# Redesigning a nanobody against archease

The target is archease from Natronococcus sp. AD5: MSYTILDHPADVKFRTTGTTLEEAFANVVCAVANIVESENIIDQRDESSLQREIQIEAESREALLFDFLDQLILLQDLEDAVVSHAEDLTIVETENNTYTLLATIVIRPIPSGKAFLDVKAPTYSEMRIESNDEWILDAVLDI

The starting nanobody, numbered sequentially along its chain: DVQLVESGGGLVQPGGSLRLSCAASESISRIRQIAWYRQGPGEQRELVAVISAMGMTIYADSVKGRFTISRDNAKNMVYLLMSNLRPEDTAVYYCNRQNGPPWGQGTQVTVSS

Modelled complex:
Amino acid sequence: MSYTILDHPADVKFRTTGTTLEEAFANVVCAVANIVESENIIDQRDESSLQREIQIEAESREALLFDFLDQLILLQDLEDAVVSHAEDLTIVETENNTYTLLATIVIRPIPSGKAFLDVKAPTYSEMRIESNDEWILDAVLDI
Amino acid sequence: DVQLVESGGGLVQPGGSLRLSCAASESISRIRQIAWYRQGPGEQRELVAVISAMGMTIYADSVKGRFTISRDNAKNMVYLLMSNLRPEDTAVYYCNRQNGPPWGQGTQVTVSS
């Protein structure tokens, strides 16, 4: 028997739902938070949380989701923090199928010297945004 | 906890202007987003404009370029300056922190020749 285990980047796929698109997008923040905290690296200290506003324009719901995920990752990197949840998330569809998202993201600082799972990037691979009885958002994160 | 009261509505001719006011019962610097919504006769309530705590704004397509949302945190006020009004802007206008209850009484804007 001859084989070799190669290094392979890990991916994580998640699904969020909501009765509105805003709810489903807000749940994306919780999904990202859960992915990071599943490594159980982050201290459970109830330190004061911080709030950061983001605004994103995109030309499709898929591009909006991609850019939203990218902004969450960037926020974690710039602030040395993990996201927790979204507040005041609003999505407005404007001219030519342009979408604008405005949200407050609650983040929690990472204690000095602690390591946590680093999410590298979102992907368009297997991304799905559908509305039937509810909104369903599928996305894949490159870990 | 925070109560928002709309005012400034009225009857105006097409092409006219009005400024609506949204007065908060306490400091709006503690309220991150405030938005204006409107509901025309027999219509669903729709978003008109949003302003964040930091002053970022979003407008519905139907009002972009004609309406301006602003906030004055020192006065605990949010404003909607409406210009070049059209008959289709006729509605009850509401300000709120969210697209949901509780709703104020709103302020009626009627655009008619």
């Amino acid at each position: 028997m001859s084989y070799t285990i190669l290094d392979h980047p890990a991916d994580v796929k998640f699904r969020t739902t909501g009765t509105t698109l805003e709810e489903a997008f807000a749940n994306v923040v919780c999904a990202v938070a859960n992915i990071v905290e599943s490594e159980n690296i982050i201290d459970q200290r109830d330190e004061s949380s911080l709030q950061r506003e983001i605004q994103i324009e995109a030309e499709s719901r898929e591009a909006l989701l991609f850019d939203f995920l990218d902004q969450l990752i960037l926020l974690q990197d710039l602030e040395d923090a993990v996201v927790s949840h979204a507040e005041d998330l609003t999505i407005v569809e404007t001219e030519n199928n342009t979408y604008t998202l405005l949200a407050t993201i609650v983040i929690r600082p990472i204690p000095s010297g602690k390591a946590f799972l680093d999410v590298k990037a979102p992907t368009y691979s297997e991304m799905r945004i559908e509305s039937n009885d509810e909104w369903i958002l599928d996305a894949v994160l490159d870990i | 906890d925070v109560q928002l009261v709309e005012s400034g509505g009225g009857l105006v001719q097409p092409g006219g202007s009005l400024r609506l006011s949204c007065a908060a019962s306490e400091s709006i610097s503690r309220i991150r987003q405030i938005a204006w919504y409107r509901q025309g006769p027999g219509e669903q309530r729709e978003l008109v404009a949003v302003i964040s705590a930091m002053g970022m704004t979003i407008y519905a397509d139907s009002v972009k370029g004609r309406f301006t949302i602003s906030r004055d945190n020192a006065k605990n006020m949010v404003y909607l300056l409406m210009s070049n009004l059209r008959p289709e802007d006729t509605a009850v206008y509401y300000c709120n922190r969210q697209n949901g209850p509780p709703w104020g009484q709103g302020t009626q804007v009627t655009v008619s020749s």

All structures and binding outcomes here are computed predictions, not measurements.

## Ile58Leu and Tyr59Leu

Problem: Two CDR2 residues become leucine in the starting binder, which has no reliable pose and so no contacts to assign. Is this variant predicted to bind better?

Solution: No, predicted worse. Reshaping one hydrophobic side chain and removing an aromatic ring leaves the pose unresolved.

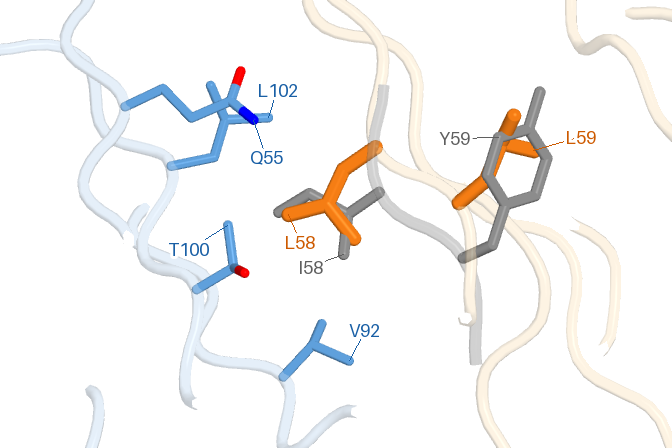
Ile58Leu and Tyr59Leu with target Gln55, Val92, Thr100 and Leu102; close-ups show old side chains in gray, new ones in orange and target residues in blue. These views use one predicted model apiece and draw its polar contacts as dashes; a bond that most other predictions lack is treated as absent in the text.

## Gln33Met and Met56Arg

Problem: The starting binder loses an amide in CDR1 and gains a positive charge in CDR2, at positions with no known contacts. Characterise the predicted outcome.

Solution: Impaired binding is predicted. Placement stays uncertain, and neither change can be blamed individually.

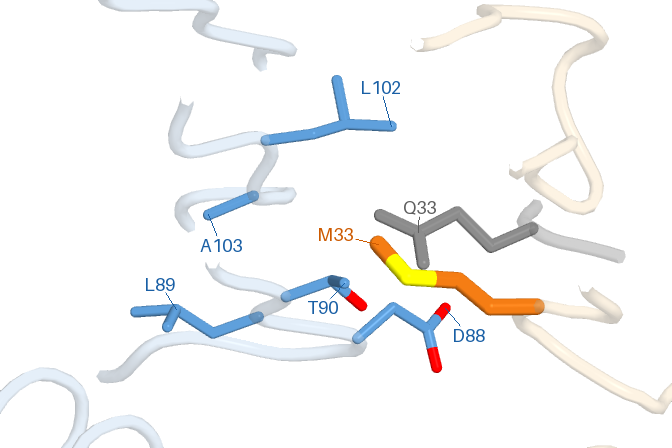
Gln33Met with target Asp88, Leu89, Thr90, Leu102 and Ala103.

## Met56Val

Problem: The binder's flexible Met56, with no established partner, becomes a short, branched valine. Is this a stronger binder in the model?

Solution: No, it is predicted to be weaker. Valine has less reach, but without a trustworthy pose the cause is unclear.

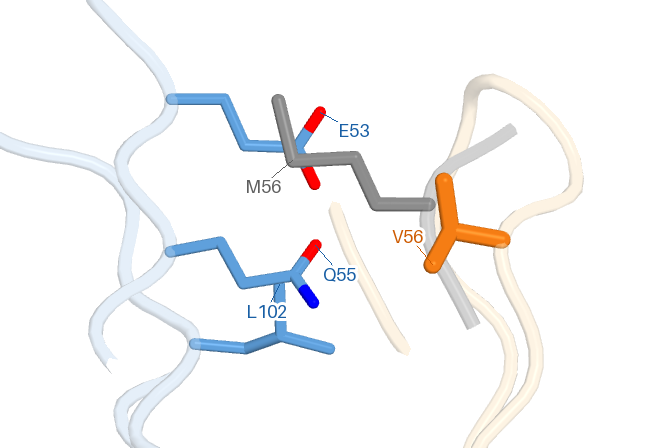
Met56Val with target Glu53, Gln55 and Leu102.

## Ser52Asp and Tyr59Arg

Problem: Two uncharged CDR2 residues, neither reliably placed, take opposite charges. What happens to predicted binding?

Solution: It probably deteriorates. No convincing pose emerges to show partners for either charge.

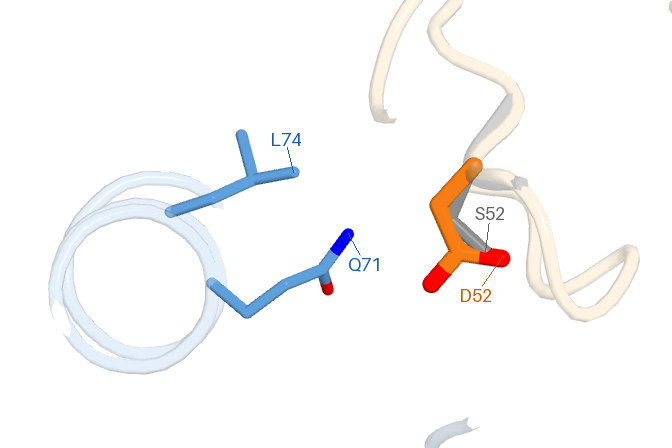
Ser52Asp with target Gln71 and Leu74, the old binder laid onto the new pose.

## Val50Ile and Ser52Lys

Problem: Two CDR2 side chains with no assigned contacts grow, one becoming positive. Does this tighten or loosen the modelled complex?

Solution: It loosens the modelled complex, and no dependable contacts explain why. The starting design remains the running best.

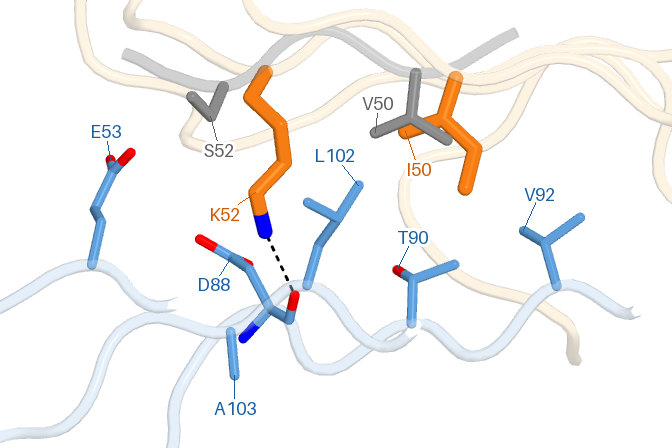
Val50Ile and Ser52Lys with target Glu53, Asp88, Thr90, Val92, Leu102 and Ala103.

## Met54Glu and Gly100Arg

Problem: CDR2 gains an acid and CDR3 a base, again at positions without known contacts. Would the binder be expected to hold on more firmly?

Solution: Yes, more firmly in the prediction, and a credible pose appears along the target's strands. Binder Glu54 packs against target Glu53 and hydrogen-bonds to it through its own backbone, despite their like charges. Binder Arg100 makes no consistent contact. Neither change can take sole credit, and both carry forward into the new running best.

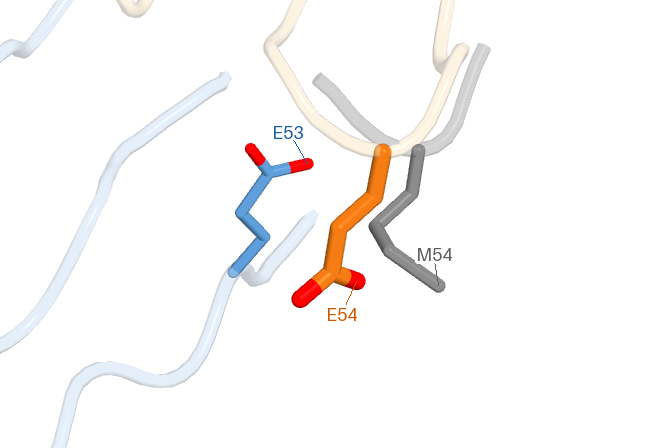
Met54Glu with target Glu53.

## Arg32Lys and Thr57Met

Problem: In CDR1, Arg32 hydrogen-bonds to target Gln51, forms a salt bridge with Glu87 and packs against Asp88. In CDR2, Thr57 only grazes target Gln55. Is the variant with lysine and methionine predicted to bind better?

Solution: No, predicted worse, and the pose becomes uncertain. Lysine keeps the charge without arginine's hydrogen-bonding geometry, but the methionine could equally be responsible.

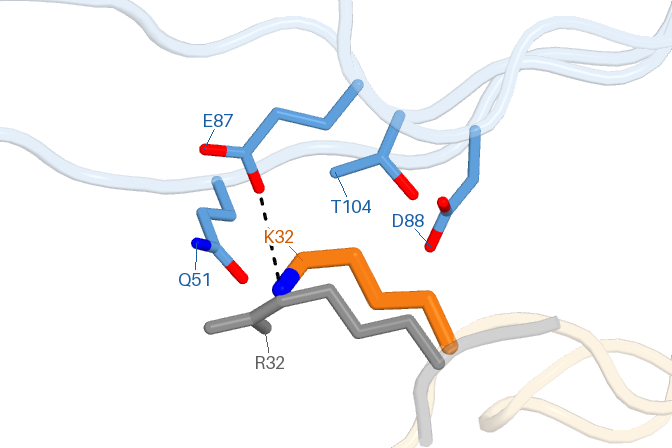
Arg32Lys with target Gln51, Glu87, Asp88 and Thr104.

## Ser52Tyr and Ala53Gly

Problem: Binder Ser52 hydrogen-bonds to target Glu53 and packs against Leu102, while binder Ala53 bonds to the same glutamate through its backbone. Characterise the predicted effect of tyrosine and glycine here.

Solution: Severely impaired binding is predicted, with no reliable pose. Tyrosine may be too large for serine's place, and glycine may make the loop too flexible.

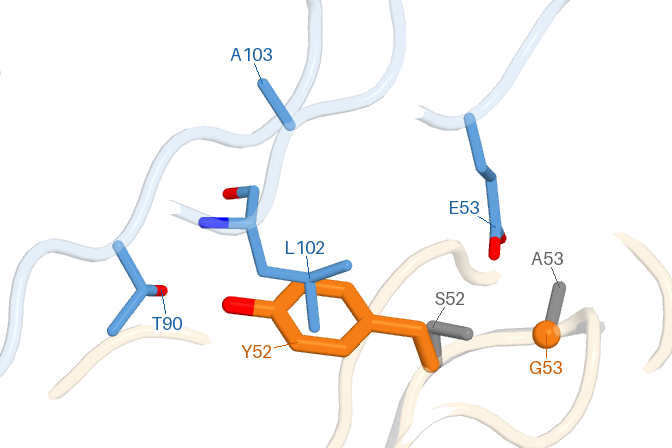
Ser52Tyr and Ala53Gly with target Glu53, Thr90, Leu102 and Ala103, the variant laid onto the earlier pose.

## Met56Arg

Problem: The binder's Met56 lies against target Glu53 and Leu102. With arginine there, is it a stronger binder in the model?

Solution: No, it is predicted to bind about as well. Arg56 forms a salt bridge with target Glu53 and still packs on Leu102. Its long chain seems to stand in for methionine, while the cost of shedding water may cancel the gain from charge pairing. The running best keeps Met56.

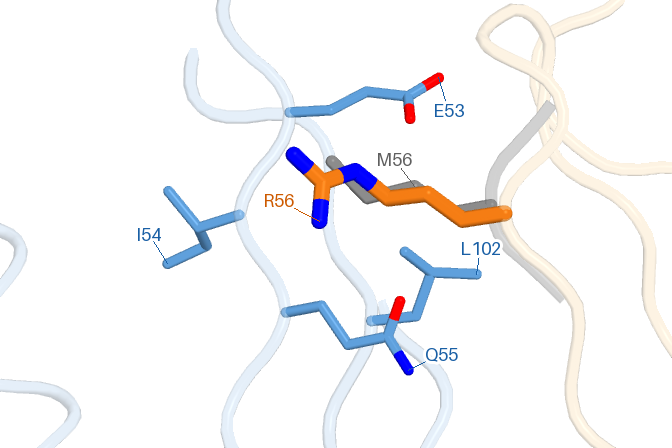
Met56Arg with target Glu53, Ile54, Gln55 and Leu102.

## Gln98Leu

Problem: Gln98 in CDR3 rests against target Asp88. What happens to predicted binding when it becomes leucine?

Solution: It probably deteriorates sharply, and the pose is no longer dependable. Leucine is similar in size but cannot hydrogen-bond through its side chain, which may make it a poor neighbour for a carboxylate.

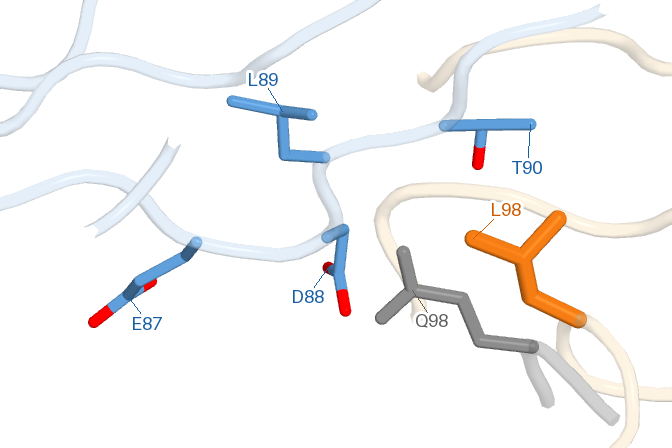
Gln98Leu with target Glu87, Asp88, Leu89 and Thr90.

## Gln33Met

Problem: Binder Gln33 packs against target Asp88 and Leu102, and hydrogen-bonds to Thr90 and the Leu102 backbone. Does methionine alone tighten or loosen the modelled complex?

Solution: It greatly loosens the modelled complex, leaving no clear pose. Methionine offers similar length without the amide, so the hydrogen bonds linking two target strands are probably what matter.

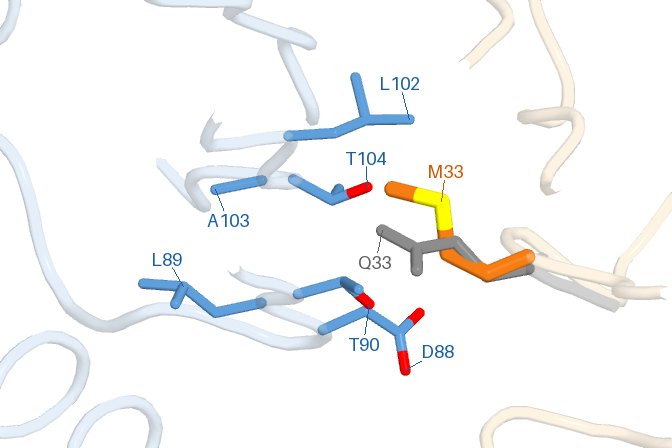
Gln33Met with target Asp88, Leu89, Thr90, Leu102, Ala103 and Thr104.

## Glu54Asn

Problem: Binder Glu54 packs against target Glu53 and makes a backbone hydrogen bond to it, bringing two negative charges close. With neutral asparagine, would the binder be expected to hold on more firmly?

Solution: No, far less firmly in the prediction, with no settled pose. Removing repulsion ought to help, and the backbone bond remains possible, so the contacts do not explain this well.

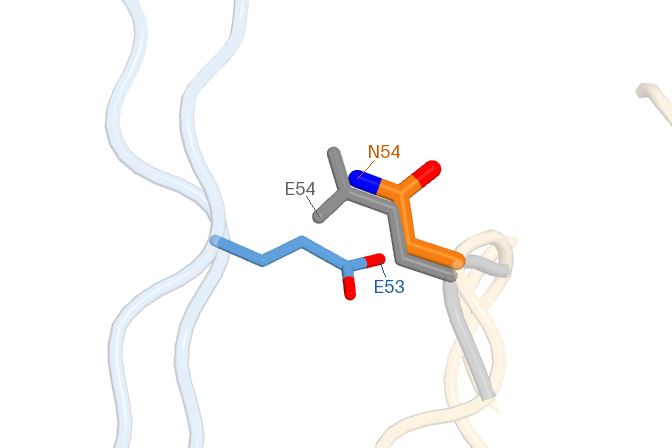
Glu54Asn with target Glu53.

## Ser52Asp

Problem: Binder Ser52, hydrogen-bonded to target Glu53 and touching Leu102, becomes aspartate. Is this variant predicted to bind better?

Solution: No, predicted far worse, without a credible pose. Aspartate replaces a hydrogen-bond donor with a negative charge that likely repels the target's glutamate.

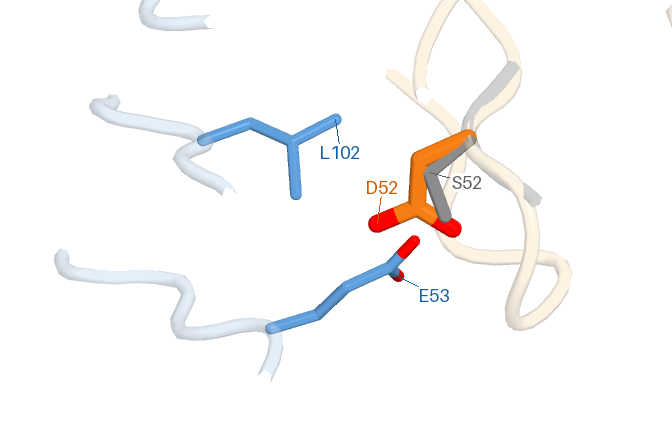
Ser52Asp with target Glu53 and Leu102, the variant laid onto the earlier pose.

## Val50Trp and Ser52Tyr

Problem: Binder Val50 just brushes target Thr90 and Leu102, while Ser52 contacts Glu53 and Leu102. Characterise the predicted outcome of making both aromatic.

Solution: Badly impaired binding is predicted, and placement becomes uncertain. The rings may crowd the target's strands, since light contact need not mean spare room. Every variant that replaces Ser52 has fared worse.

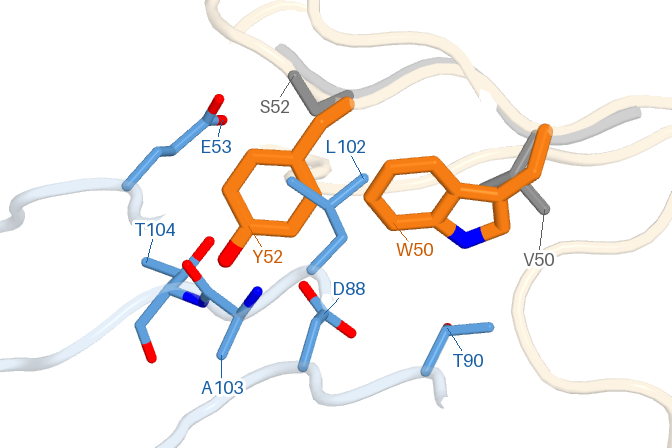
Val50Trp and Ser52Tyr with target Glu53, Asp88, Thr90, Leu102, Ala103 and Thr104, the variant laid onto the earlier pose.

## Ile58Gly and Gln98Tyr

Problem: Binder Ile58 packs against target Val92, Thr100 and Leu102, and binder Gln98 against Asp88. Do glycine and tyrosine make a stronger binder in the model?

Solution: No, it is predicted to be much weaker, with no trustworthy pose. Glycine gives up hydrophobic packing and tyrosine may fit poorly beside the target's aspartate; either could account for the loss.

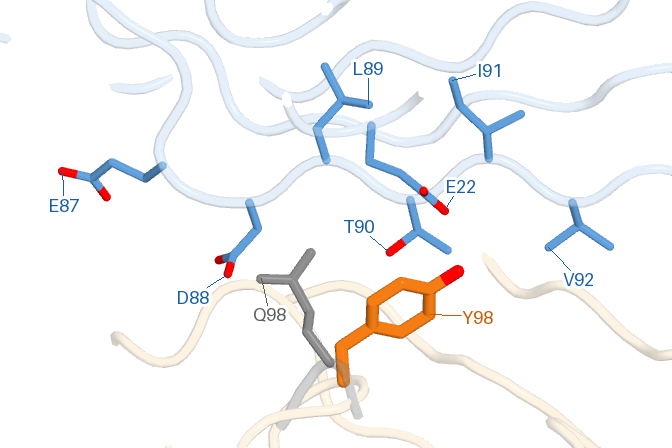
Gln98Tyr with target Glu22 and Glu87 through Val92, the variant laid onto the earlier pose.

## Ala53Leu and Glu54Gln

Problem: Binder Ala53 and Glu54 both make backbone hydrogen bonds to target Glu53. What happens to predicted binding when the first grows to leucine and the second loses its charge?

Solution: It probably deteriorates, and the pose is unresolved. Leucine may disturb the loop, though this is also another case where removing the like charge brings no rescue.

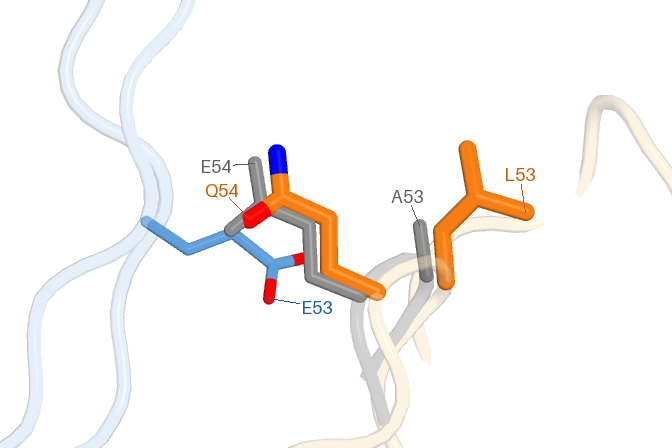
Ala53Leu and Glu54Gln with target Glu53.

## Arg32Asn and Gln98Lys

Problem: Binder Arg32 engages target Gln51, Glu87 and Asp88, and binder Gln98 also touches Asp88. Does moving the positive charge from position 32 to 98, using asparagine and lysine, tighten or loosen the modelled complex?

Solution: It loosens the modelled complex substantially, leaving no reliable pose. A positive charge near these acids is apparently not enough, although the two changes cannot be separated.

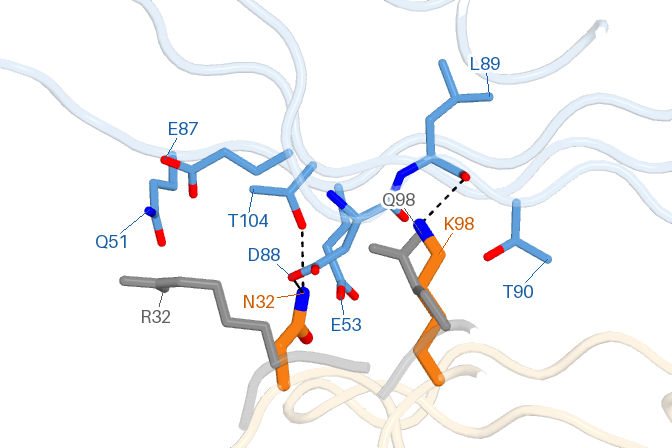
Arg32Asn and Gln98Lys with target Gln51, Glu53, Glu87 through Thr90, and Thr104.

## Arg32Pro

Problem: Proline replaces binder Arg32, which has a hydrogen bond to target Gln51, a salt bridge with Glu87 and packing against Asp88. Would the binder be expected to hold on more firmly?

Solution: Yes, far more firmly in the prediction, making this the running best. Pro32 packs against target Glu87, Asp88 and Thr104. Binder Gln33 gains a backbone hydrogen bond to Asp88, and binder Arg97 now forms salt bridges with both acids.

Proline may stiffen CDR1 in a useful shape while leaving room for Arg97 to take over the charge pairing. Lysine and asparagine, each tested alongside another change, impose no such backbone restraint.

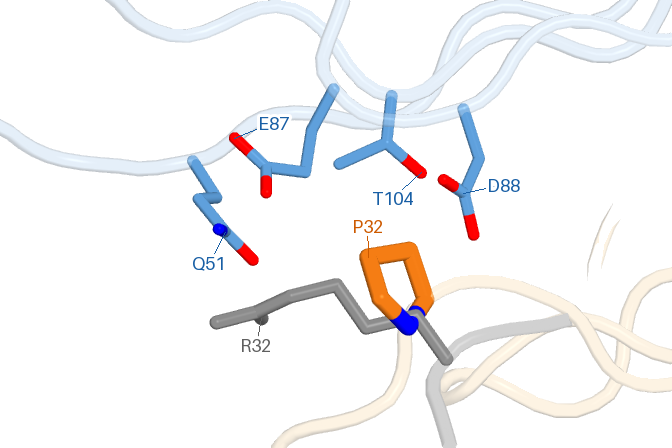
Arg32Pro with target Gln51, Glu87, Asp88 and Thr104.

## What this target wants from a binder

The overall best design carries Arg32Pro, Met54Glu and Gly100Arg. It is predicted to bind far better than the start, with a confidently modelled interface.

Its sequence is: DVQLVESGGGLVQPGGSLRLSCAASESISRIPQIAWYRQGPGEQRELVAVISAEGMTIYADSVKGRFTISRDNAKNMVYLLMSNLRPEDTAVYYCNRQNRPPWGQGTQVTVSS

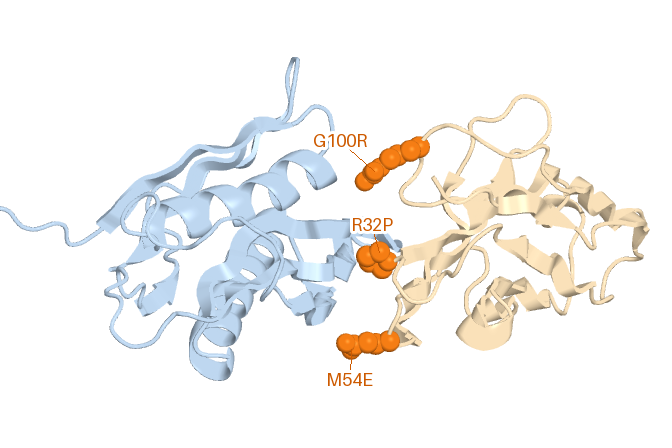
The final complex, with the target pale blue, the binder pale orange and side chains that differ from the start as orange spheres.

Around target Glu87, Asp88 and Thr90, the predictions favor a compact, rigid Pro32, a positive Arg97, and glutamines at binder positions 33 and 98. In the final model both glutamines hydrogen-bond to target Thr90 and to the target's backbone. Hydrophobic replacements at either position fare much worse.

At target Glu53, they favor a small donor, Ser52, with backbone hydrogen bonds from binder Ala53 and Glu54. That glutamate is preferred to asparagine despite its charge. Binder Ile58 supplies hydrophobic packing against target Val92, Thr100 and Leu102, while position 56 accepts a long methionine or arginine. Binder Thr57 adds a backbone bond to target Gln55, and framework Asp61 reaches target Thr94 and Glu95.

The predictions argue against bulk or charge at binder position 52, and against judging a residue by its salt bridges alone. Adding one at position 56 leaves predicted binding level, while giving one up at position 32 lets neighbouring residues form new contacts.